Biochemist: The target is a STAS domain-containing protein, with this sequence: MTINLPDSPSAPTVDPHWTMSHGDSAFYEIKFTQGTTLNRFLLDEIGSQYCRQNENDRIRVIVHLSGLVDVCPDVAAHLSKAPESTRLALFGNSHVDQVLSGFLMADLSTTKIAKYVTRFDDAIAFLKE

The starting minibinder is: SRRRRVRFVLDGLRSAAEDPSPEYEAIVDRLEDAFDAVDEDDDEGLRRALGANRDEAEDVFAENREAVQLNRRLMNVLFGAAD

Here is the predicted structure of the unmutated complex.
């Protein structure tokens, strides 16, 4: 009997680190499972799902920062290559959220692609600009 | 860059205490001064300069939950893997 990492008797369950939904607003919203570290692989996964659900290539989304505990540096580098039409409303309500928004935007040369906001109305206004 | 991420965390630490104690103000001042003294392309100097205050900072920040979380991010930025 080969010793392996323990398997449960049930099939492995993949818990999502994030969800994407279309609420009452005109824009999709991304929320993270508490304790999530955002890296490039999650960012690519989110982008792929967005493209499947949104047939045009313009990305206009509200990102709820609650739930994130860290943002890897490769995310900022990846976001710096986003098309100029991209708008990310980085929605948060704590000093930790504000710092994580800074990590996300660290390599951006302009505030047009992403903005940290603490009010939902400000998120909507940014995405409509 | 690592230096910009450190700056964001230091700004967060400055903001996290609405009515900071003199000890809180002093440690943030010291961290900011150490940060300003390091050249922009000197990550090792940054680790050394900011790491020198590690034990005192942990003690001072212990009473403020957000400061504890922010200090953990600072340590991750300074000493953690780039990816």
């Amino acid at each position: 009997m080969t010793i392996n990492l323990p398997d449960s008797p049930s099939a492995p369950t993949v818990d999502p680190h994030w969800t994407m939904s279309h609420g009452d607003s005109a824009f999709y919203e991304i929320k993270f499972t508490q304790g999530t570290t955002l890296n490039r692989f999650l960012l690519d996964e989110i982008g792929s799902q967005y493209c499947r659900q949104n047939e045009n290539d313009r990305i206009r989304v509200i990102v709820h920062l609650s739930g994130l505990v860290d943002v890897c540096p490769d995310v900022a580098a990846h976001l710096s290559k986003a098309p100029e039409s991209t708008r990310l409303a980085l929605f948060g309500n704590s000093h930790v959220d504000q710092v994580l928004s800074g990590f996300l935007m660290a390599d951006l040369s302009t505030t047009k692609i992403a903005k940290y906001v603490t009010r939902f109305d400000d998120a909507i206004a940014f995405l409509k600009e | 860059s690592r230096r910009r991420r450190v700056r964001f965390v230091l700004d967060g630490l400055r903001s996290a205490a609405e009515d900071p104690s003199p000890e809180y103000e002093a440690i943030v001042d010291r961290l900011e001064d150490a940060f300003d003294a390091v050249d922009e392309d000197d990550d090792e100097g940054l680790r050394r300069a900011l790491g020198a205050n590690r034990d005192e900072a942990e003690d001072v920040f212990a009473e403020n939950r957000e400061a504890v979380q922010l200090n953990r991010r600072l340590m991750n930025v300074l000493f953690g893997a780039a990816d």

Structural biologist: All structures and effects on binding here come from a model's predictions, not from measurements.

Biochemist: What happens when the binder takes the mutations F8E and A16L?

Structural biologist: Computed binding goes down sharply. Phe8, in the binder's first helix, lies against the target's Gly102, Phe103 and Ala106, and glutamate there loses Ala106. Leu16, on the same helix, touches target His95 as alanine does. A charge on a nonpolar patch is a plausible cost, but either mutation could be responsible. The starting design remains the incumbent.

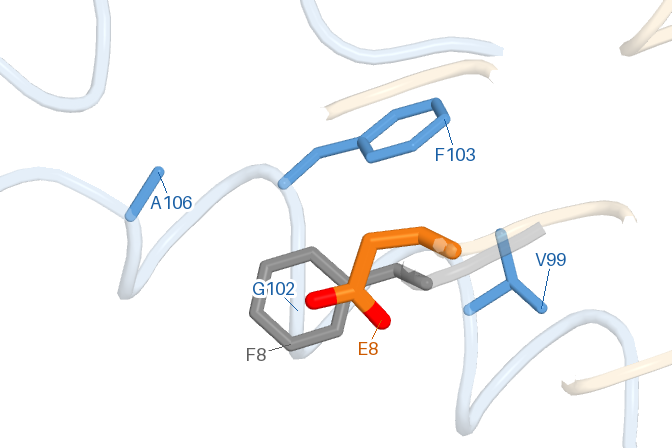
F8E is shown with the old side chain gray, the new one orange, and target Val99, Gly102, Phe103 and Ala106 blue. Each close-up shows one of several predicted models, with close polar atoms joined by dashes; the text goes by what most predictions agree on, which may be fewer bonds.

Biochemist: What about A16L with E66W?

Structural biologist: That pair is predicted to diminish binding greatly. Glu66, in the binder's fourth helix, rests against target His95 and hydrogen-bonds to both its backbone and its side chain. Bulky tryptophan probably cannot reproduce that arrangement, though the model cannot place this design reliably, so its contacts are unknown.

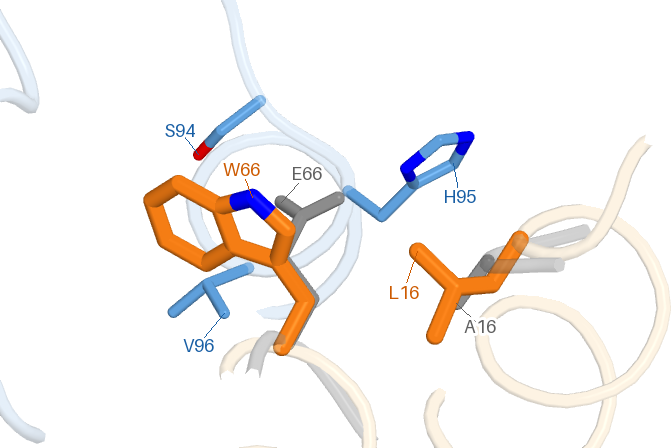
E66W and A16L are overlaid on the incumbent's pose beside target Ser94, His95 and Val96.

Biochemist: And S1A with A16D?

Structural biologist: Computed binding goes far down. The binder's first residue, in a loop, loses its backbone hydrogen bond to target Asp107. Asp16 still meets target His95, but neighbouring binder Ser15 loses its backbone hydrogen bond to that histidine. A new salt bridge from binder Arg5 to target Asp70 apparently cannot compensate.

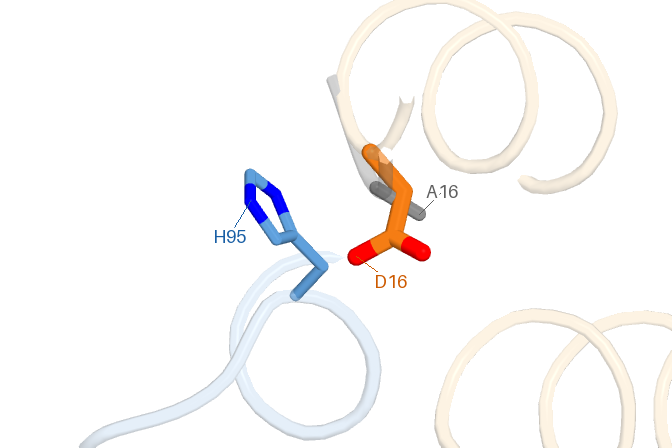
A16D appears next to target His95.

Biochemist: How does the design with L70V and D83V fare?

Structural biologist: Its computed binding drops steeply, and its position on the target is uncertain. In the incumbent, Leu70 of the fourth helix nestles against target His95, Val96 and Val99, while the binder's terminal Asp83 has no lasting contact. I suspect the shorter valine underfills that patch, although the mutations are not separated.

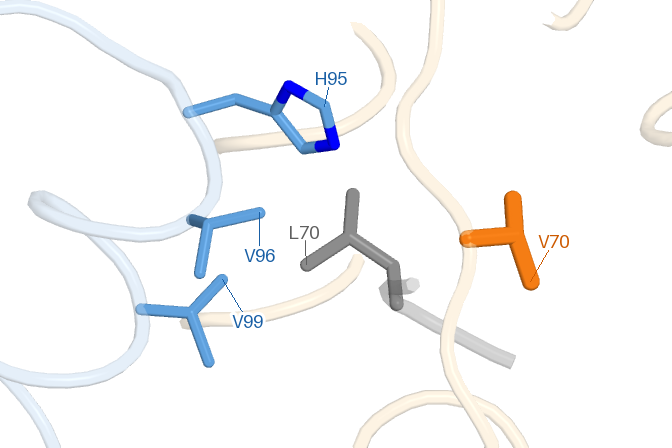
L70V is drawn with target His95, Val96 and Val99.

Biochemist: What does R5L do alone?

Structural biologist: It is predicted to diminish binding. Arg5, in the binder's first helix, spans target Pro73 and Phe103, whereas leucine reaches only Phe103. Arginine's length seems useful here, since the design suffers even though binder Glu66 gains packing and a backbone hydrogen bond with target Val96.

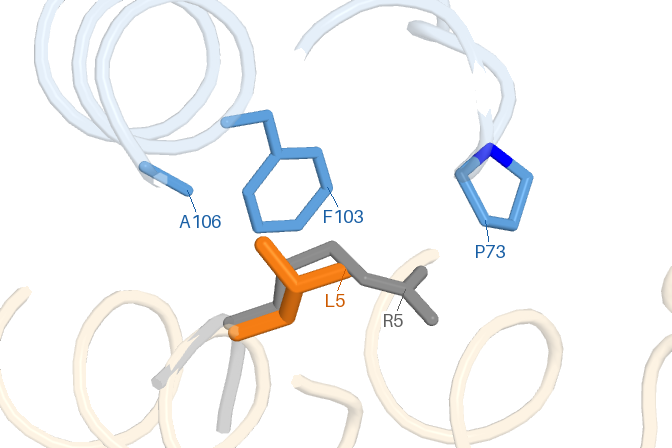
R5L is shown near target Pro73, Phe103 and Ala106.

Biochemist: And next door, R4Y?

Structural biologist: Computed binding is about unchanged, so the incumbent stays. Binder Arg4 hydrogen-bonds to the backbone of target Ala106, while tyrosine finds no consistent partner. That bond appears to be dispensable.

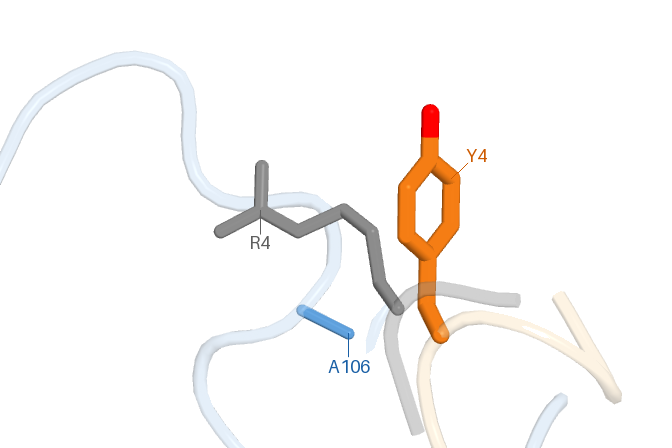
R4Y appears with target Ala106.

Biochemist: What comes of E66Q with D83N?

Structural biologist: Computed binding goes down. Gln66 keeps the hydrogen bond to the backbone of target His95 and adds packing with Val96, but loses the bond to the histidine's side chain. Asn83 only grazes target Pro73 and Asp74. A carboxylate may suit this site better than a neutral amide, though D83N could contribute.

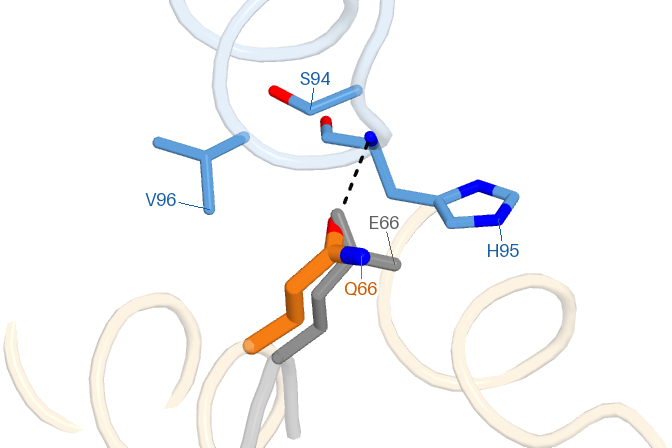
E66Q is drawn beside target Ser94, His95 and Val96.

Biochemist: How about L70F and R73Y together?

Structural biologist: Predicted binding holds roughly level, and neither is kept. Phe70 covers the same target residues as leucine. Tyr73, also in the fourth helix, preserves arginine's hydrogen bond to the backbone of target Val69 and adds packing against Val69, Asp70, Val99, Leu100 and Phe103. Meanwhile, binder Phe8 lets go of target Phe103, and binder Ser15 and Ala16 lose target His95. Gains on one helix may cancel losses on the other.

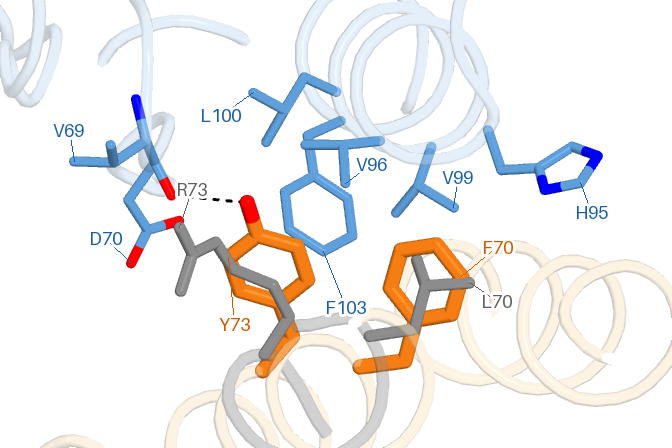
R73Y and L70F are shown among target Val69, Asp70, His95, Val96, Val99, Leu100 and Phe103.

Biochemist: What about E66R by itself?

Structural biologist: This mutation is predicted to diminish binding severely, leaving no dependable arrangement of the complex. A longer, positive side chain replaces the glutamate that holds target His95, which suggests that the site needs a hydrogen-bond acceptor.

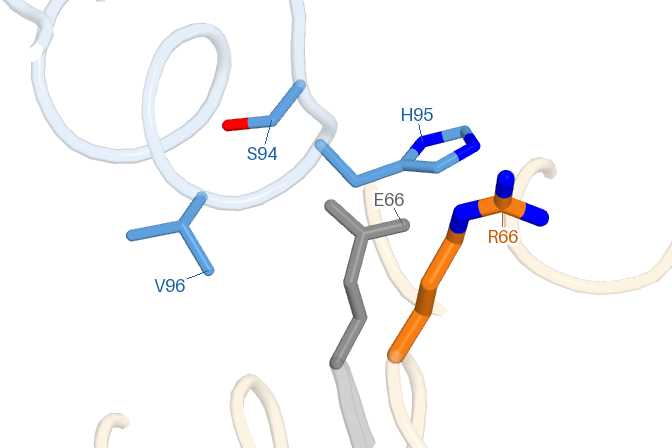
E66R appears alongside target Ser94, His95 and Val96.

Biochemist: And E66R combined with A16K?

Structural biologist: Again computed binding falls a long way, and the binder's placement is unresolved. Both positions face target His95 in the incumbent. E66R is damaging enough alone, so I can say only that lysine does not rescue it.

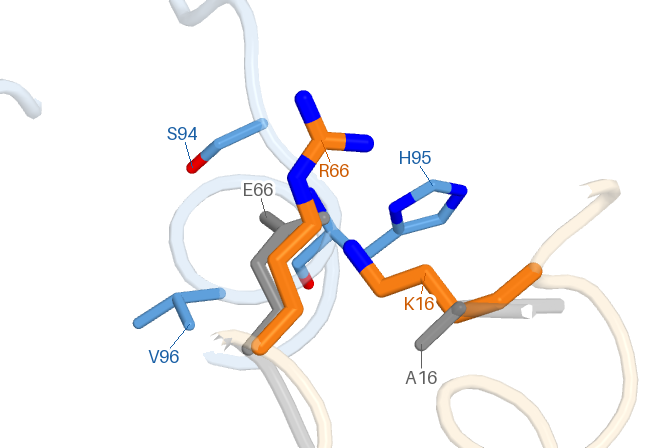
E66R and A16K are superimposed on the incumbent's pose near target Ser94, His95 and Val96.

Biochemist: What is the result for S1A with L70D?

Structural biologist: Computed binding goes down heavily, with no trustworthy contacts to inspect. Aspartate puts a charge where binder Leu70 meets target Val96 and Val99, and burying it would probably be costly. The mutation at Ser1, which bonds to target Asp107 in the incumbent, may matter too.

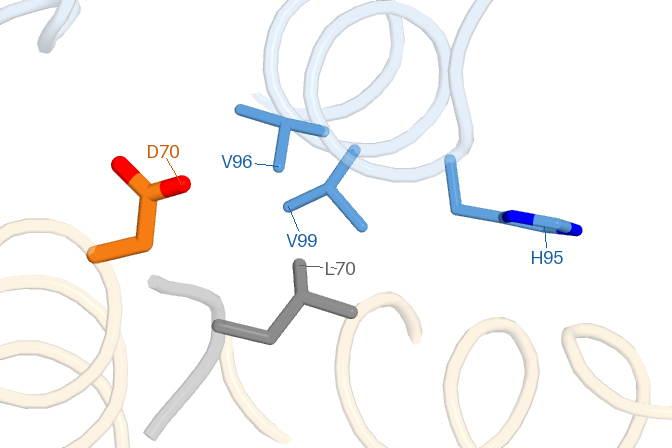
L70D is laid onto the incumbent's pose with target His95, Val96 and Val99.

Biochemist: And for E66A with L70M?

Structural biologist: They are predicted to diminish binding greatly, and the model settles on no clear complex. Methionine keeps binder position 70 hydrophobic, but alanine cannot make glutamate's hydrogen bonds to target His95. That makes E66A my likelier suspect, without clearing L70M.

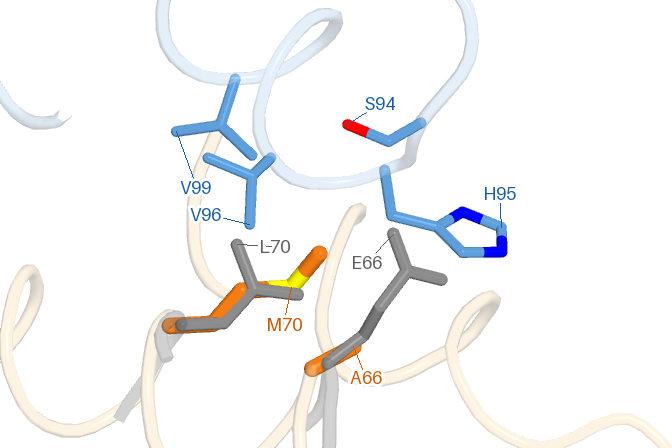
L70M and E66A are drawn with target Ser94, His95, Val96 and Val99.

Biochemist: How do V9F and L70P turn out?

Structural biologist: Computed binding plunges, and where the binder sits is unclear. Proline probably disturbs the fourth helix as well as removing leucine's packing. In the first helix, Val9 touches target Phe103, and a larger ring might crowd it. Either could explain the loss.

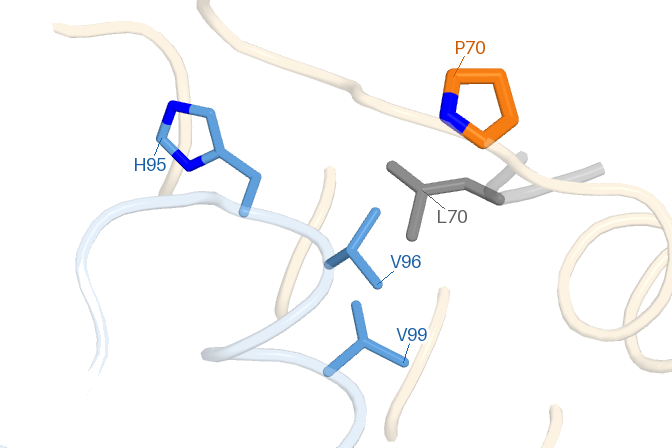
L70P is shown by target His95, Val96 and Val99.

Biochemist: What about I27L with Q69E?

Structural biologist: Computed binding goes up, and this design becomes the incumbent. Position 27, in the binder's second helix, has no persistent target contact with either side chain. In the fourth helix, Gln69 leans on target Val96, while Glu69 merely brushes it. The contacts do not explain the gain, and neither mutation can be credited alone.

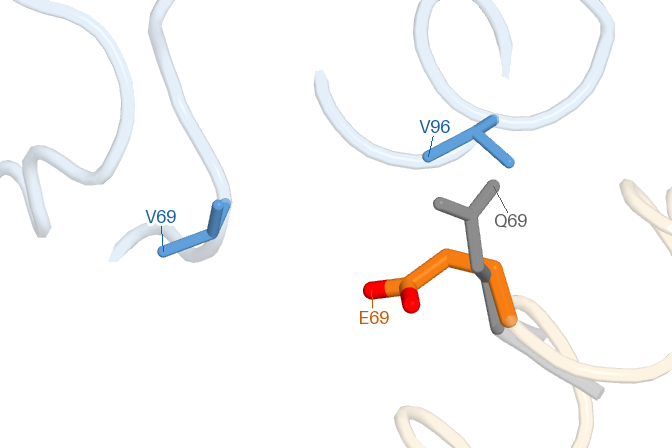
Q69E appears near target Val69 and Val96.

Biochemist: On that background, what does S15N do?

Structural biologist: It leaves computed binding much the same and is not carried forward. Serine and asparagine both make the backbone hydrogen bond with target His95, which presumably depends little on this side-chain swap.

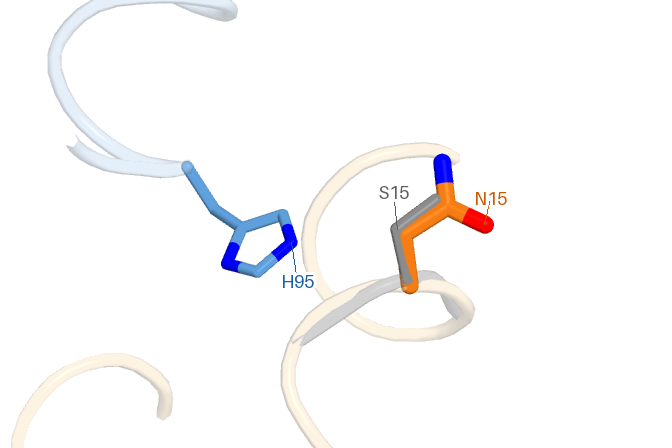
S15N is drawn next to target His95.

Biochemist: And F8L?

Structural biologist: F8L is predicted to boost binding, and it joins I27L and Q69E in the incumbent. Leucine keeps target Gly102 and Phe103 but gives up Ala106, while binder Arg73 gains packing against target Val69. A smaller nonpolar side chain may let the helices settle more comfortably. Glutamate at position 8 touches the same residues in a design that fares far worse, hinting that hydrophobicity matters, though A16L clouds that comparison.

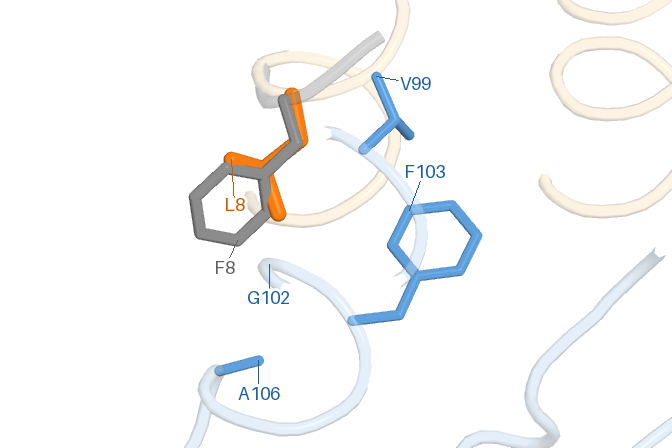
F8L is shown with target Val99, Gly102, Phe103 and Ala106.

Biochemist: What happens with S1Y?

Structural biologist: Computed binding goes down sharply, so serine stays. Ser1 in this incumbent only skims target Asp107, as does tyrosine. Elsewhere, binder Arg4 loses its packing with target Ala106, and binder Glu66 loses its hydrogen bond to the backbone of target Val96. The ring may shift the binder, but the local contacts do not show how.

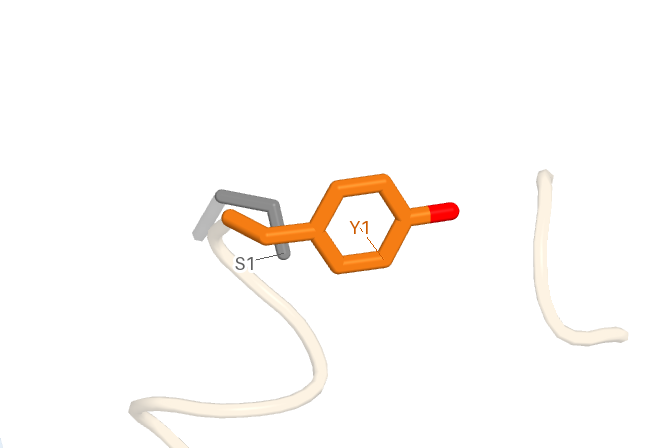
S1Y is shown with no target residue near enough to draw.

Biochemist: Which design is best overall?

Structural biologist: The one carrying F8L, I27L and Q69E. Its computed binding is far above the starting design's, and its interface is modelled with confidence. Its sequence is: SRRRRVRLVLDGLRSAAEDPSPEYEALVDRLEDAFDAVDEDDDEGLRRALGANRDEAEDVFAENREAVELNRRLMNVLFGAAD

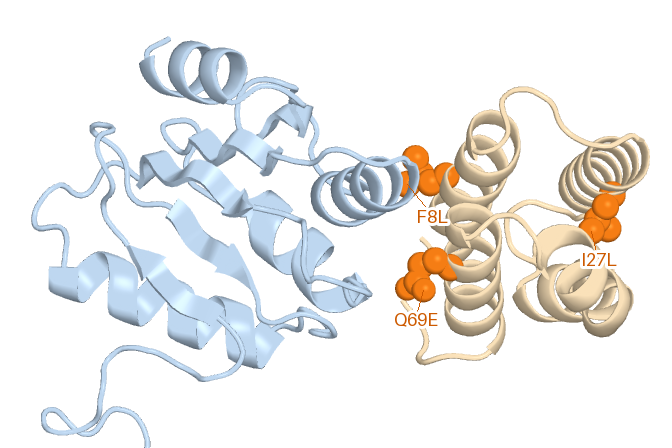
The whole final complex has the target pale blue, the binder pale orange, and side chains that differ from the start as orange spheres.

Biochemist: So what does this target want from a binder?

Structural biologist: The predictions favor nonpolar packing held in place by hydrogen bonds. Around target Gly102 and Phe103, that means leucine at binder position 8, with Val9 and Val77 also against Phe103, and a long arginine at 5 that reaches target Pro73. Against target Val96 and Val99, they favor a sizeable hydrophobic residue at binder position 70: leucine, with phenylalanine tolerated alongside Tyr73.

The clearest polar preference is binder Glu66, which in the final design hydrogen-bonds to the backbones of target His95 and Val96. Binder Ser15 bonds to target His95 and binder Arg73 to target Val69, though both accept substitutes, as does binder Arg4. Leu27 and Glu69 are favored as a pair in the binder, for unclear reasons.

The predictions argue directly against arginine at 66, leucine at 5 and tyrosine at 1. With less certainty, because the mutations come in pairs, they also discourage other replacements of Glu66, valine, aspartate or proline at 70, glutamate at 8, and larger or charged residues in place of Ala16.